A minibinder for a bacterial response regulator domain

A tyrosine on one of the target's helices is the landmark of this site, which runs from that helix across to a neighbouring strand. The target is a bacterial response regulatory domain-containing protein, and the binder is a 74-residue miniprotein. Every structure and outcome here comes from computation rather than experiment.

Target sequence: MPASGVAGRILIVDDEPANIYLLQSMLVETAGEIRGVDDSRQVEHVFAEFEPDIVLLDLHMPDPDGLEVLRRLRSARQSLGFLPVIMLTGDTGKVARNSALILGADDFLTKPLDRDEVVLRVRNLLRTRQMYVDLARANAALEEKRGRKP

Starting design: MRILKEEDGILYIEVELKNGTILEFELNLRPGNTAFLLRAIKPKKLSDETVKEVFEIIMEVMEIRKEIKRKRRQ

Predicted complex (target, then binder):
Amino acid sequence: MPASGVAGRILIVDDEPANIYLLQSMLVETAGEIRGVDDSRQVEHVFAEFEPDIVLLDLHMPDPDGLEVLRRLRSARQSLGFLPVIMLTGDTGKVARNSALILGADDFLTKPLDRDEVVLRVRNLLRTRQMYVDLARANAALEEKRGRKP
Amino acid sequence: MRILKEEDGILYIEVELKNGTILEFELNLRPGNTAFLLRAIKPKKLSDETVKEVFEIIMEVMEIRKEIKRKRRQ
């Protein structure tokens, strides 16, 4: 069976819409689809519906803030594998960064955003995500051929 | 800029960039929903100029959504 998913689905979460628009404009060549959400209360619903391959998540937002959103996404079982999350921060504060790492953030981007850095970090994690997805599909196909016995 | 359709509260818009890249937007028009989708068809390598063009187009598209929602509340 051919792969059915759309590679490079990016979810961007930031309560400042201009930050979303900027990231989308930088990433248009990097991913097939880019979904923006500027209301952190909607993230879980959009996440389940969109099934992203990577999430770019602003740290500082009105409740729920970025740490709480990260916690909620990590406790959800939307994907039983590697799902990268990059935190966006305008703050170099060690406590917030450490909290995000403990909750399972994979990387950080510091505002103001640099296009080359954004593209590089997103491409690297999307590549890793795609390798995970490809391996999972290959394993499932092998199990289907092997596991057909009564 | 071309409006393709409106279906189930979603407005579909297409915009062609100067370099021939096609941008497709899915704009949620339902009250209280601000989500939107951007998709690029046949993207070409982006220059700084193209990135700026895309940003400006997104701003324009979002203003269109805002105006549509405003008029429908009246």

In the starting model, the binder's fourth strand pairs with the target's strand through backbone hydrogen bonds to I34 and G36. The binder's first helix lies across that tyrosine, Y21, and reaches toward the target's R115. All edits are to the binder, each made on the best design so far.

Round 1. The F55Y edit seems, in the prediction, to hurt badly. The binder's F55 rests against the target's Y21 and L22, and tyrosine keeps both neighbours, so the contacts alone don't explain the drop. The only addition is a hydroxyl, which may be costly to bury in a snug, greasy spot without a hydrogen-bonding partner. F55 stays.

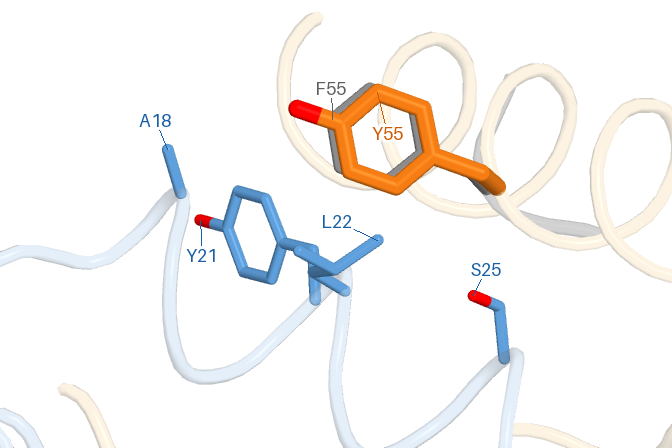
F55Y near the target's A18, Y21, L22 and S25, with the old side chain gray, the new one orange and target residues blue. The close-ups each come from a single predicted structure, whose polar contacts are dashed; some don't hold up in repeat predictions, and the text doesn't count them.

Round 2. L37F is likely to be highly detrimental to binding, relative to the best design so far. From the binder's pairing strand, L37 lies against the target's E33, R35 and F50. With phenylalanine there, the binder can no longer be placed reliably. I suspect the rigid ring is too bulky to fit while the two backbones stay close enough to pair. We keep the leucine.

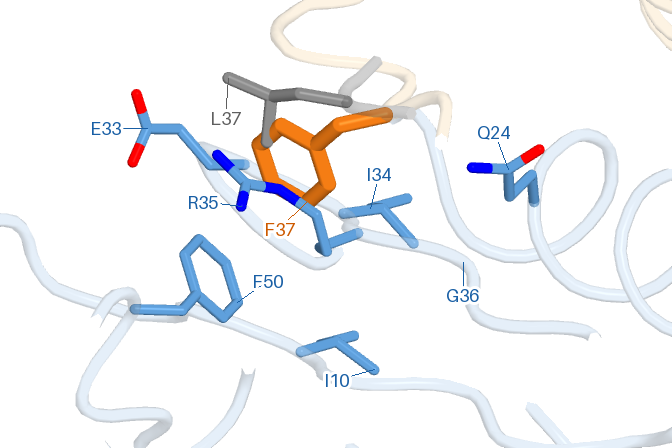
L37F, laid onto the earlier design's pose, near the target's E33, I34, R35 and F50.

Round 3. If the binder takes on N33M and A35S, its engagement with the target will likely be enhanced. Both sit in the loop leading into the pairing strand. N33 only grazes the target's Q42, while methionine also brushes H45. S35 keeps alanine's light contacts with the target's R35, G36 and Q42 and adds V37 and V46, and the binder's L37 picks up the target's I34. The loop may be seating the strand a little better, though neither edit can be credited alone. Both are carried forward.

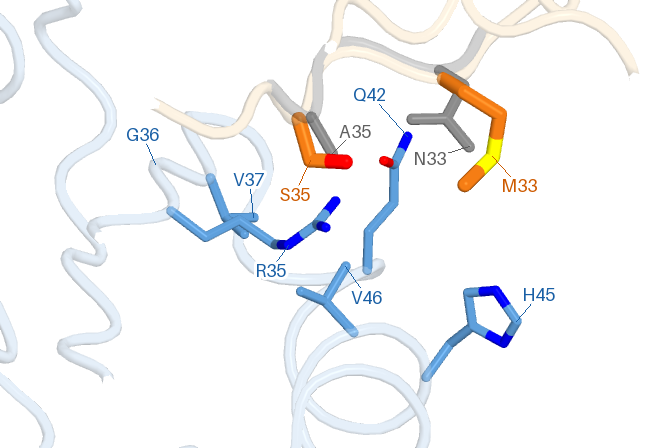
N33M and A35S near the target's R35, G36, V37, Q42, H45 and V46.

Round 4. The prediction for R39N places it far below the best design so far. On the binder's pairing strand, R39 lies along the target's E33 and forms a salt bridge with it. The asparagine variant has no dependable bound arrangement. Being short and neutral, asparagine presumably supplies neither the reach nor the charge that this glutamate calls for. R39 remains.

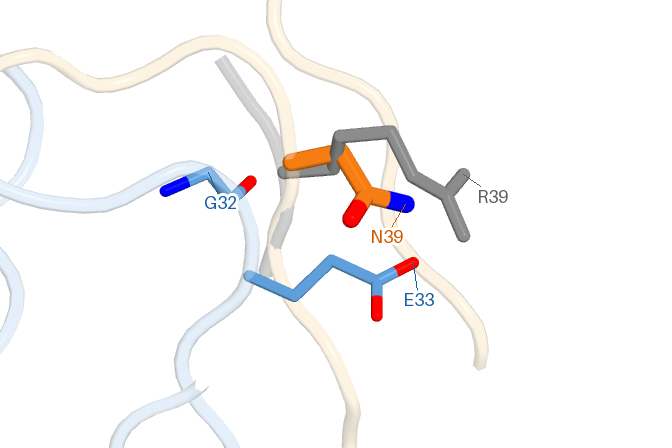
R39N, laid onto the earlier design's pose, beside the target's G32 and E33.

Round 5. Introduced together, M33N and T34K are a predicted setback for binding. Restoring asparagine at loop position 33 gives up the light touch on the target's H45. Next door, T34 hydrogen-bonds to the target's D38, whereas lysine just leans against it, with no salt bridge despite the opposite charges. The binder's L37 also loses the target's I34. A short, well-placed hydroxyl may suit D38 better than a mobile charge, but either edit could be responsible. Neither is kept.

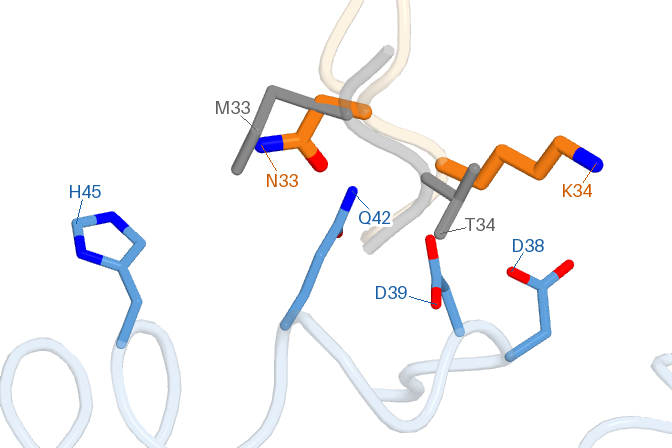
M33N and T34K near the target's D38, D39, Q42 and H45.

Round 6. Consider I58V. Relative to the best design so far, the predicted affinity is sharply lowered. I58 is one of the binder's helix residues surrounding the target's Y21, and valine still touches that ring. With no partner obviously lost, my inference is that removing one carbon loosens a close hydrophobic fit. Isoleucine stays.

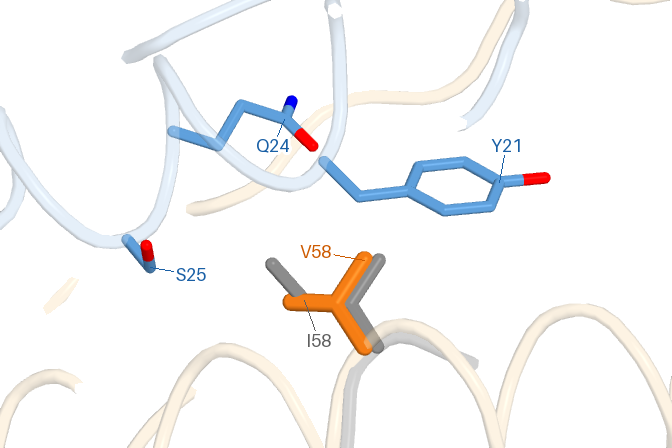
I58V beside the target's Y21, Q24 and S25.

Round 7. The L38M edit seems to help the modelled binding. Both side chains extend from the binder's pairing strand onto the target's Q24 and V28, and both leave the backbone hydrogen bond to the target's I34 intact. Elsewhere, the binder's L46 actually loses a backbone hydrogen bond to the target's R115. The contacts don't account for the gain, though an unbranched, flexible methionine may settle more comfortably against the helix. M38 is carried forward.

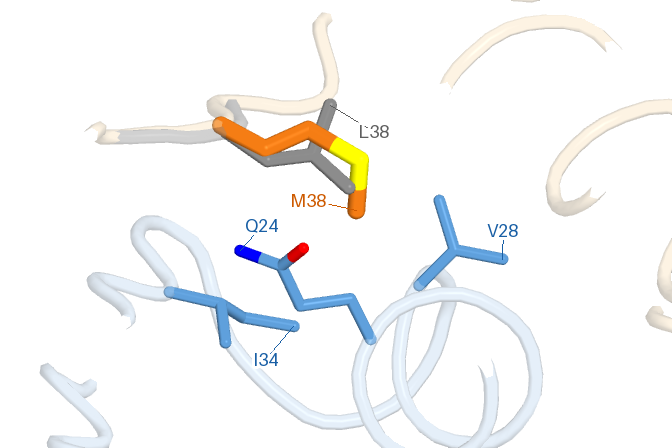
L38M near the target's Q24, V28 and I34.

Round 8. M33K with I58V is likely detrimental to binding, relative to the best design so far. In the current model, the binder's M33 rests firmly against the target's Q42, which lysine only skims. I58 now meets both Y21 and Q24 on the target, and valine keeps only Y21. The result agrees with round 6, although the drop is smaller. Since the background has changed too, we can't tell what the lysine contributes. Both edits are dropped.

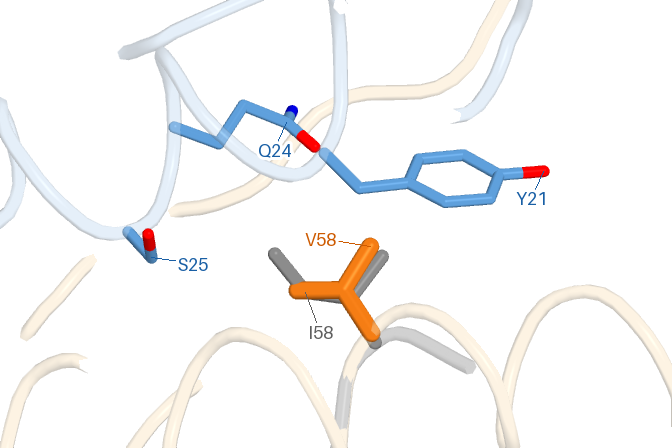
I58V, one of this round's two edits, beside the target's Y21, Q24 and S25.

Round 9. If the binder takes on G32V and M62Y, its engagement with the target will likely be severely impaired. Valine at loop position 32 keeps glycine's backbone hydrogen bond to the target's Q42. On the binder's helix, M62 touches the target's Y21, and tyrosine reaches P17 as well. The binder's V54 and I58 gain the target's V28 and S25 respectively, L46 recovers its bond to R115, and M38 loses V28. The added contacts evidently don't compensate. Valine could strain a loop that needs glycine, or the ring could displace the helix, and this pair can't separate the two. Neither is kept.

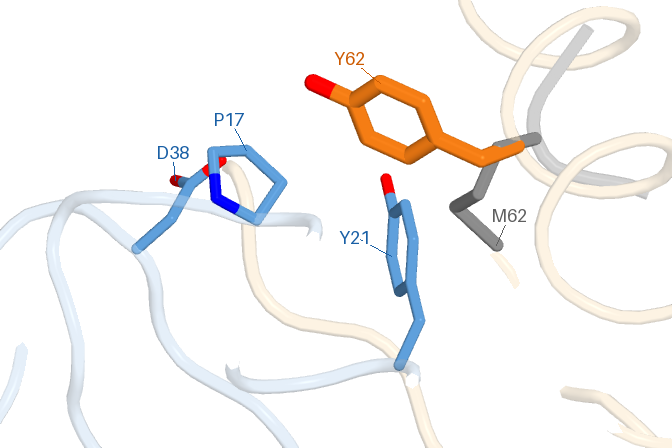
M62Y, one of this round's two edits, near the target's P17, Y21 and D38.

Round 10. The prediction for F36V places it about level with the best design so far. The binder's F36 reaches from the pairing strand to the target's I20, Y21 and Q24. Valine gives up all three but preserves the backbone hydrogen bond with the target's G36. The backbone pairing may matter more here than the ring, and valine is well suited to a strand. With nothing gained, F36 stays.

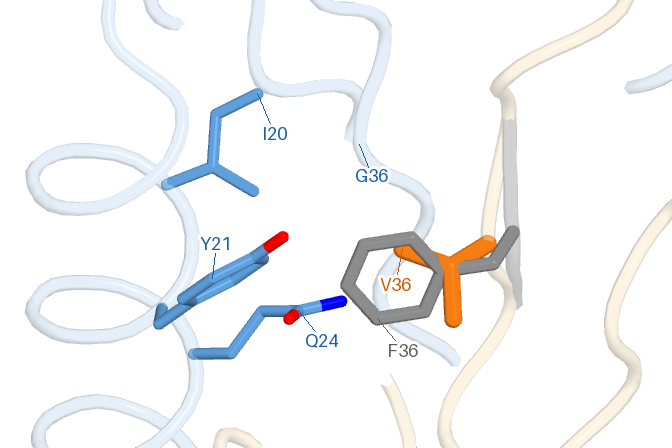
F36V near the target's I20, Y21, Q24 and G36.

Round 11. Introduced into this binder, L23D is a major predicted setback for binding. L23 belongs to the binder's third strand and makes only a glancing contact with the target's V28, yet with aspartate no trustworthy complex emerges. So slight a contact hardly explains that. More plausibly, the leucine supports the binder's own hydrophobic packing, where a carboxylate would be disruptive. L23 is retained.

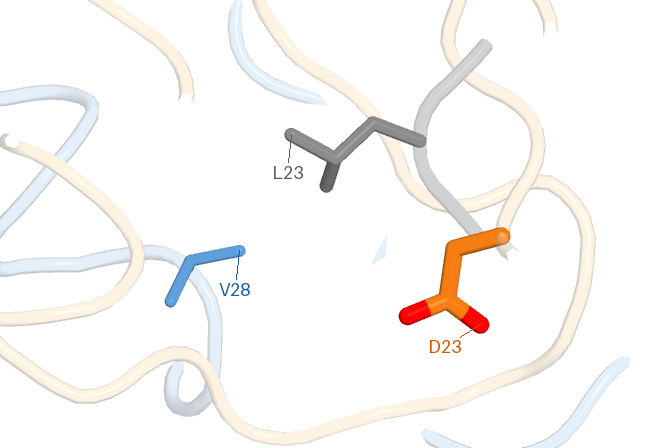
L23D, laid onto the earlier design's pose, near the target's V28.

Round 12. Consider L23E with D48S. The computed affinity falls far below that of the best design so far. Position 23, beside the target's V28, again receives an acid, while serine replaces the helix aspartate that forms a salt bridge with the target's R115. The binder's placement is too uncertain to read new contacts. After round 11, the glutamate could be enough to explain this, so we learn little about the serine. Both are discarded.

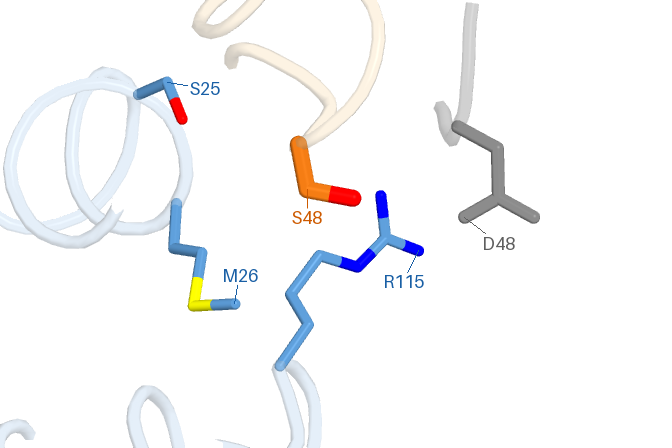
D48S, one of this round's two edits, laid onto the earlier design's pose near the target's S25, M26 and R115.

Round 13. The L23K edit seems to hurt predicted binding a great deal. Lysine replaces the leucine that grazes the target's V28, and again the binder finds no convincing position. Since both signs of charge fare badly, simple repulsion from the target is an unlikely cause. The position probably needs a nonpolar side chain, and the leucine stays.

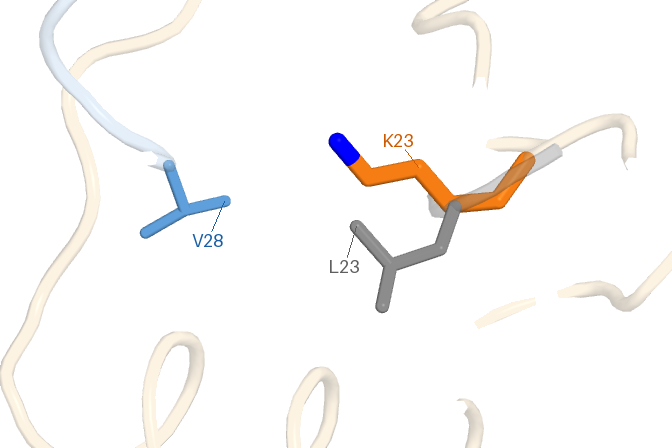
L23K near the target's V28.

Round 14. D48E is likely neutral for binding, relative to the best design so far. Near the start of the binder's helix, D48 forms a salt bridge with the target's R115, and the longer glutamate makes only a faint contact. That particular bridge therefore looks dispensable, although the retained negative charge may still attract the arginine. We keep D48.

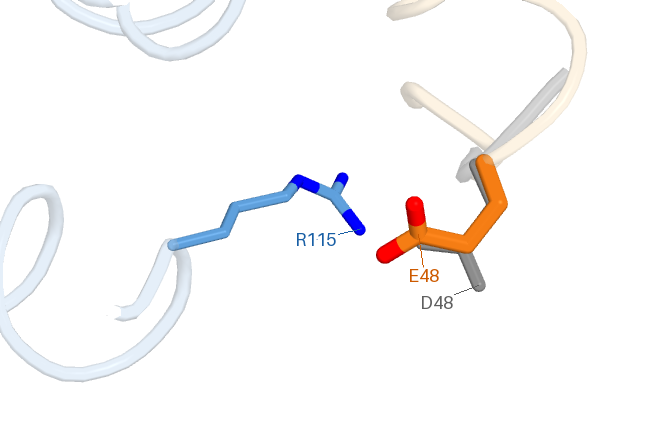
D48E beside the target's R115.

Round 15. If the binder takes on E26D, its engagement with the target will likely be preserved. E26, on the binder's third strand, just reaches the target's R35, and the shorter aspartate has no consistent contact with the target. Such a marginal pairing of charges probably contributes little to begin with. E26 remains.

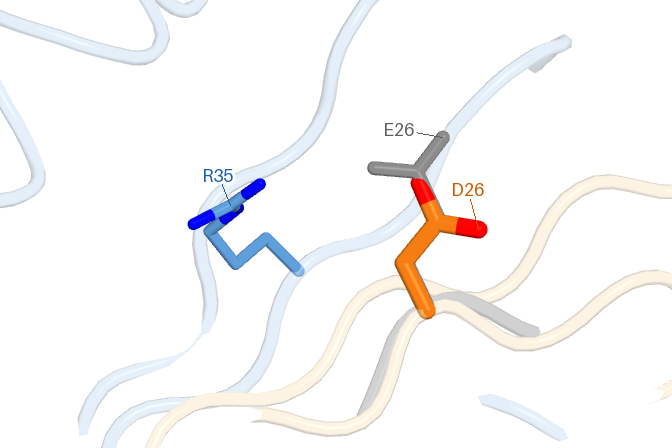
E26D near the target's R35.

Round 16. The prediction for S47N places it roughly level with the best design so far. In the loop just before the binder's helix, the backbone of S47 hydrogen-bonds to the target's R115, whereas asparagine only brushes that residue. As in round 14, a polar link to R115 goes at little apparent cost, perhaps because water competes for it at this edge of the site. The edit isn't adopted.

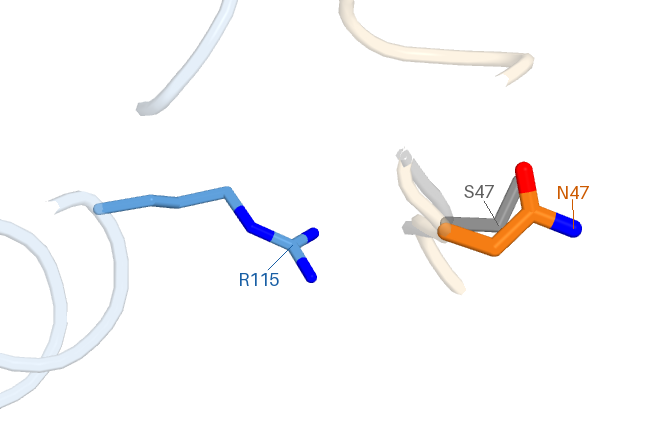
S47N beside the target's R115.

Round 17. Introduced into this binder, M62F is a large predicted setback for binding. Phenylalanine touches the target's Y21 just as methionine does, so the contacts offer no explanation. This edit does isolate position 62, and it suggests that the tyrosine could have been enough to cause the drop in round 9. Methionine can probably bend around Y21 in a way that neither rigid ring can. M62 stays.

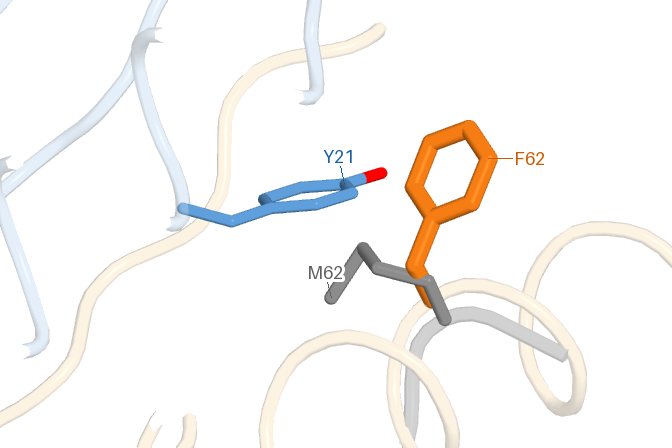
M62F beside the target's Y21.

Round 18. Consider A40P. Relative to the best design so far, the predicted affinity is raised. At the far end of the binder's pairing strand, A40 now makes a backbone hydrogen bond with the target's G32. Proline, which has no amide hydrogen, loses that bond and sets its ring against the target's V28. The binder's P43 and V54 also close in on V28, while M38 loses touch with it. Proline may stiffen the exit from the strand and gather nonpolar side chains around that valine. P40 is carried forward.

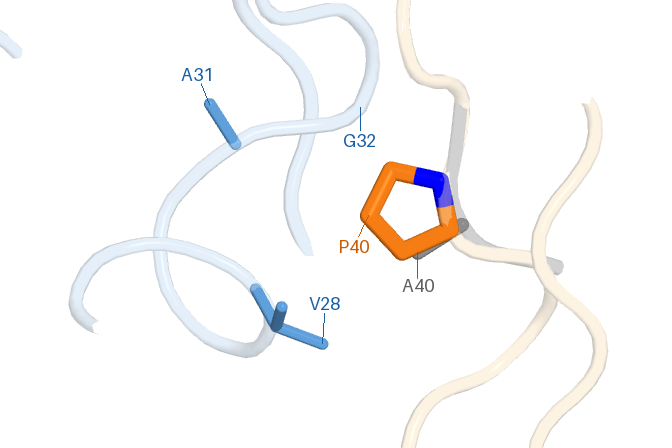
A40P near the target's V28, A31 and G32.

Round 19. The V54I edit seems to do next to nothing to the predicted binding. From the binder's helix, both valine and isoleucine meet the target's S25 and V28. There appears to be room for the extra carbon, but it finds no new partner. V54 stays.

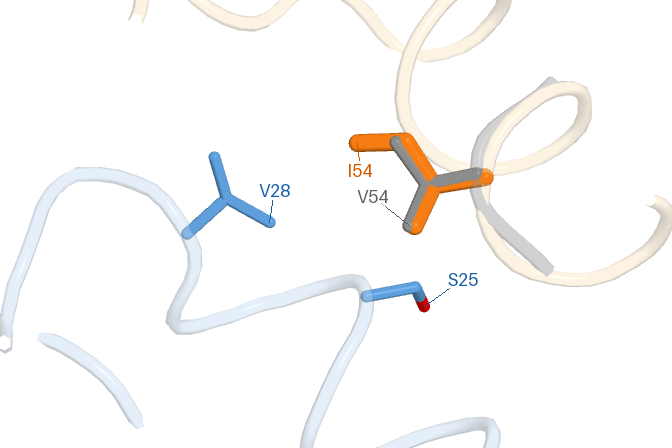
V54I beside the target's S25 and V28.

The best design overall is the one from round 18, carrying N33M, A35S, L38M and A40P. It is predicted to bind far better than the starting design, and its interface is modelled with confidence.

Final design: MRILKEEDGILYIEVELKNGTILEFELNLRPGMTSFLMRPIKPKKLSDETVKEVFEIIMEVMEIRKEIKRKRRQ

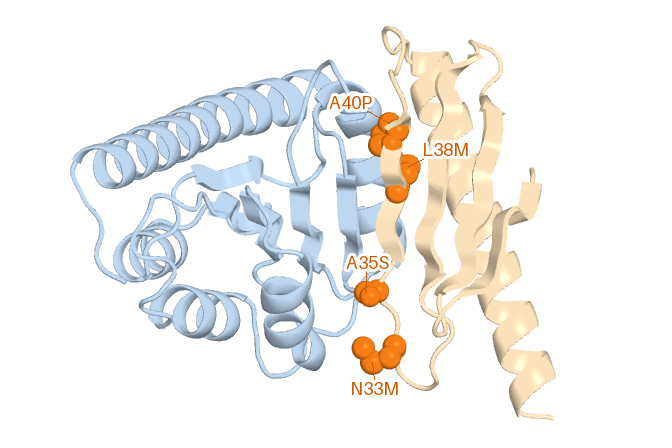
The whole final complex, with the target pale blue, the binder pale orange and the side chains that differ from the start as orange spheres.

For this target, the predictions favor a strand paired with its I34 and G36, alongside a closely fitted hydrophobic helix face around its Y21. On that face, the binder does best with phenylalanine at 55, isoleucine at 58 and flexible methionine at 62. Along the strand, it wants leucine at 37 against the target's F50, methionine at 38 against Q24, arginine at 39 for E33, and proline at 40 against V28. In the preceding loop, M33 and S35 are favored as a pair, with T34 hydrogen-bonding to the target's D38.

The predictions are more forgiving at binder positions 26, 36 and 54, and at 47 and 48 facing the target's R115, at least for the replacements tried. They argue against a charge at 23, aromatic rings at 37 or 62, an added hydroxyl at 55, a smaller side chain at 58, and a short, neutral one at 39.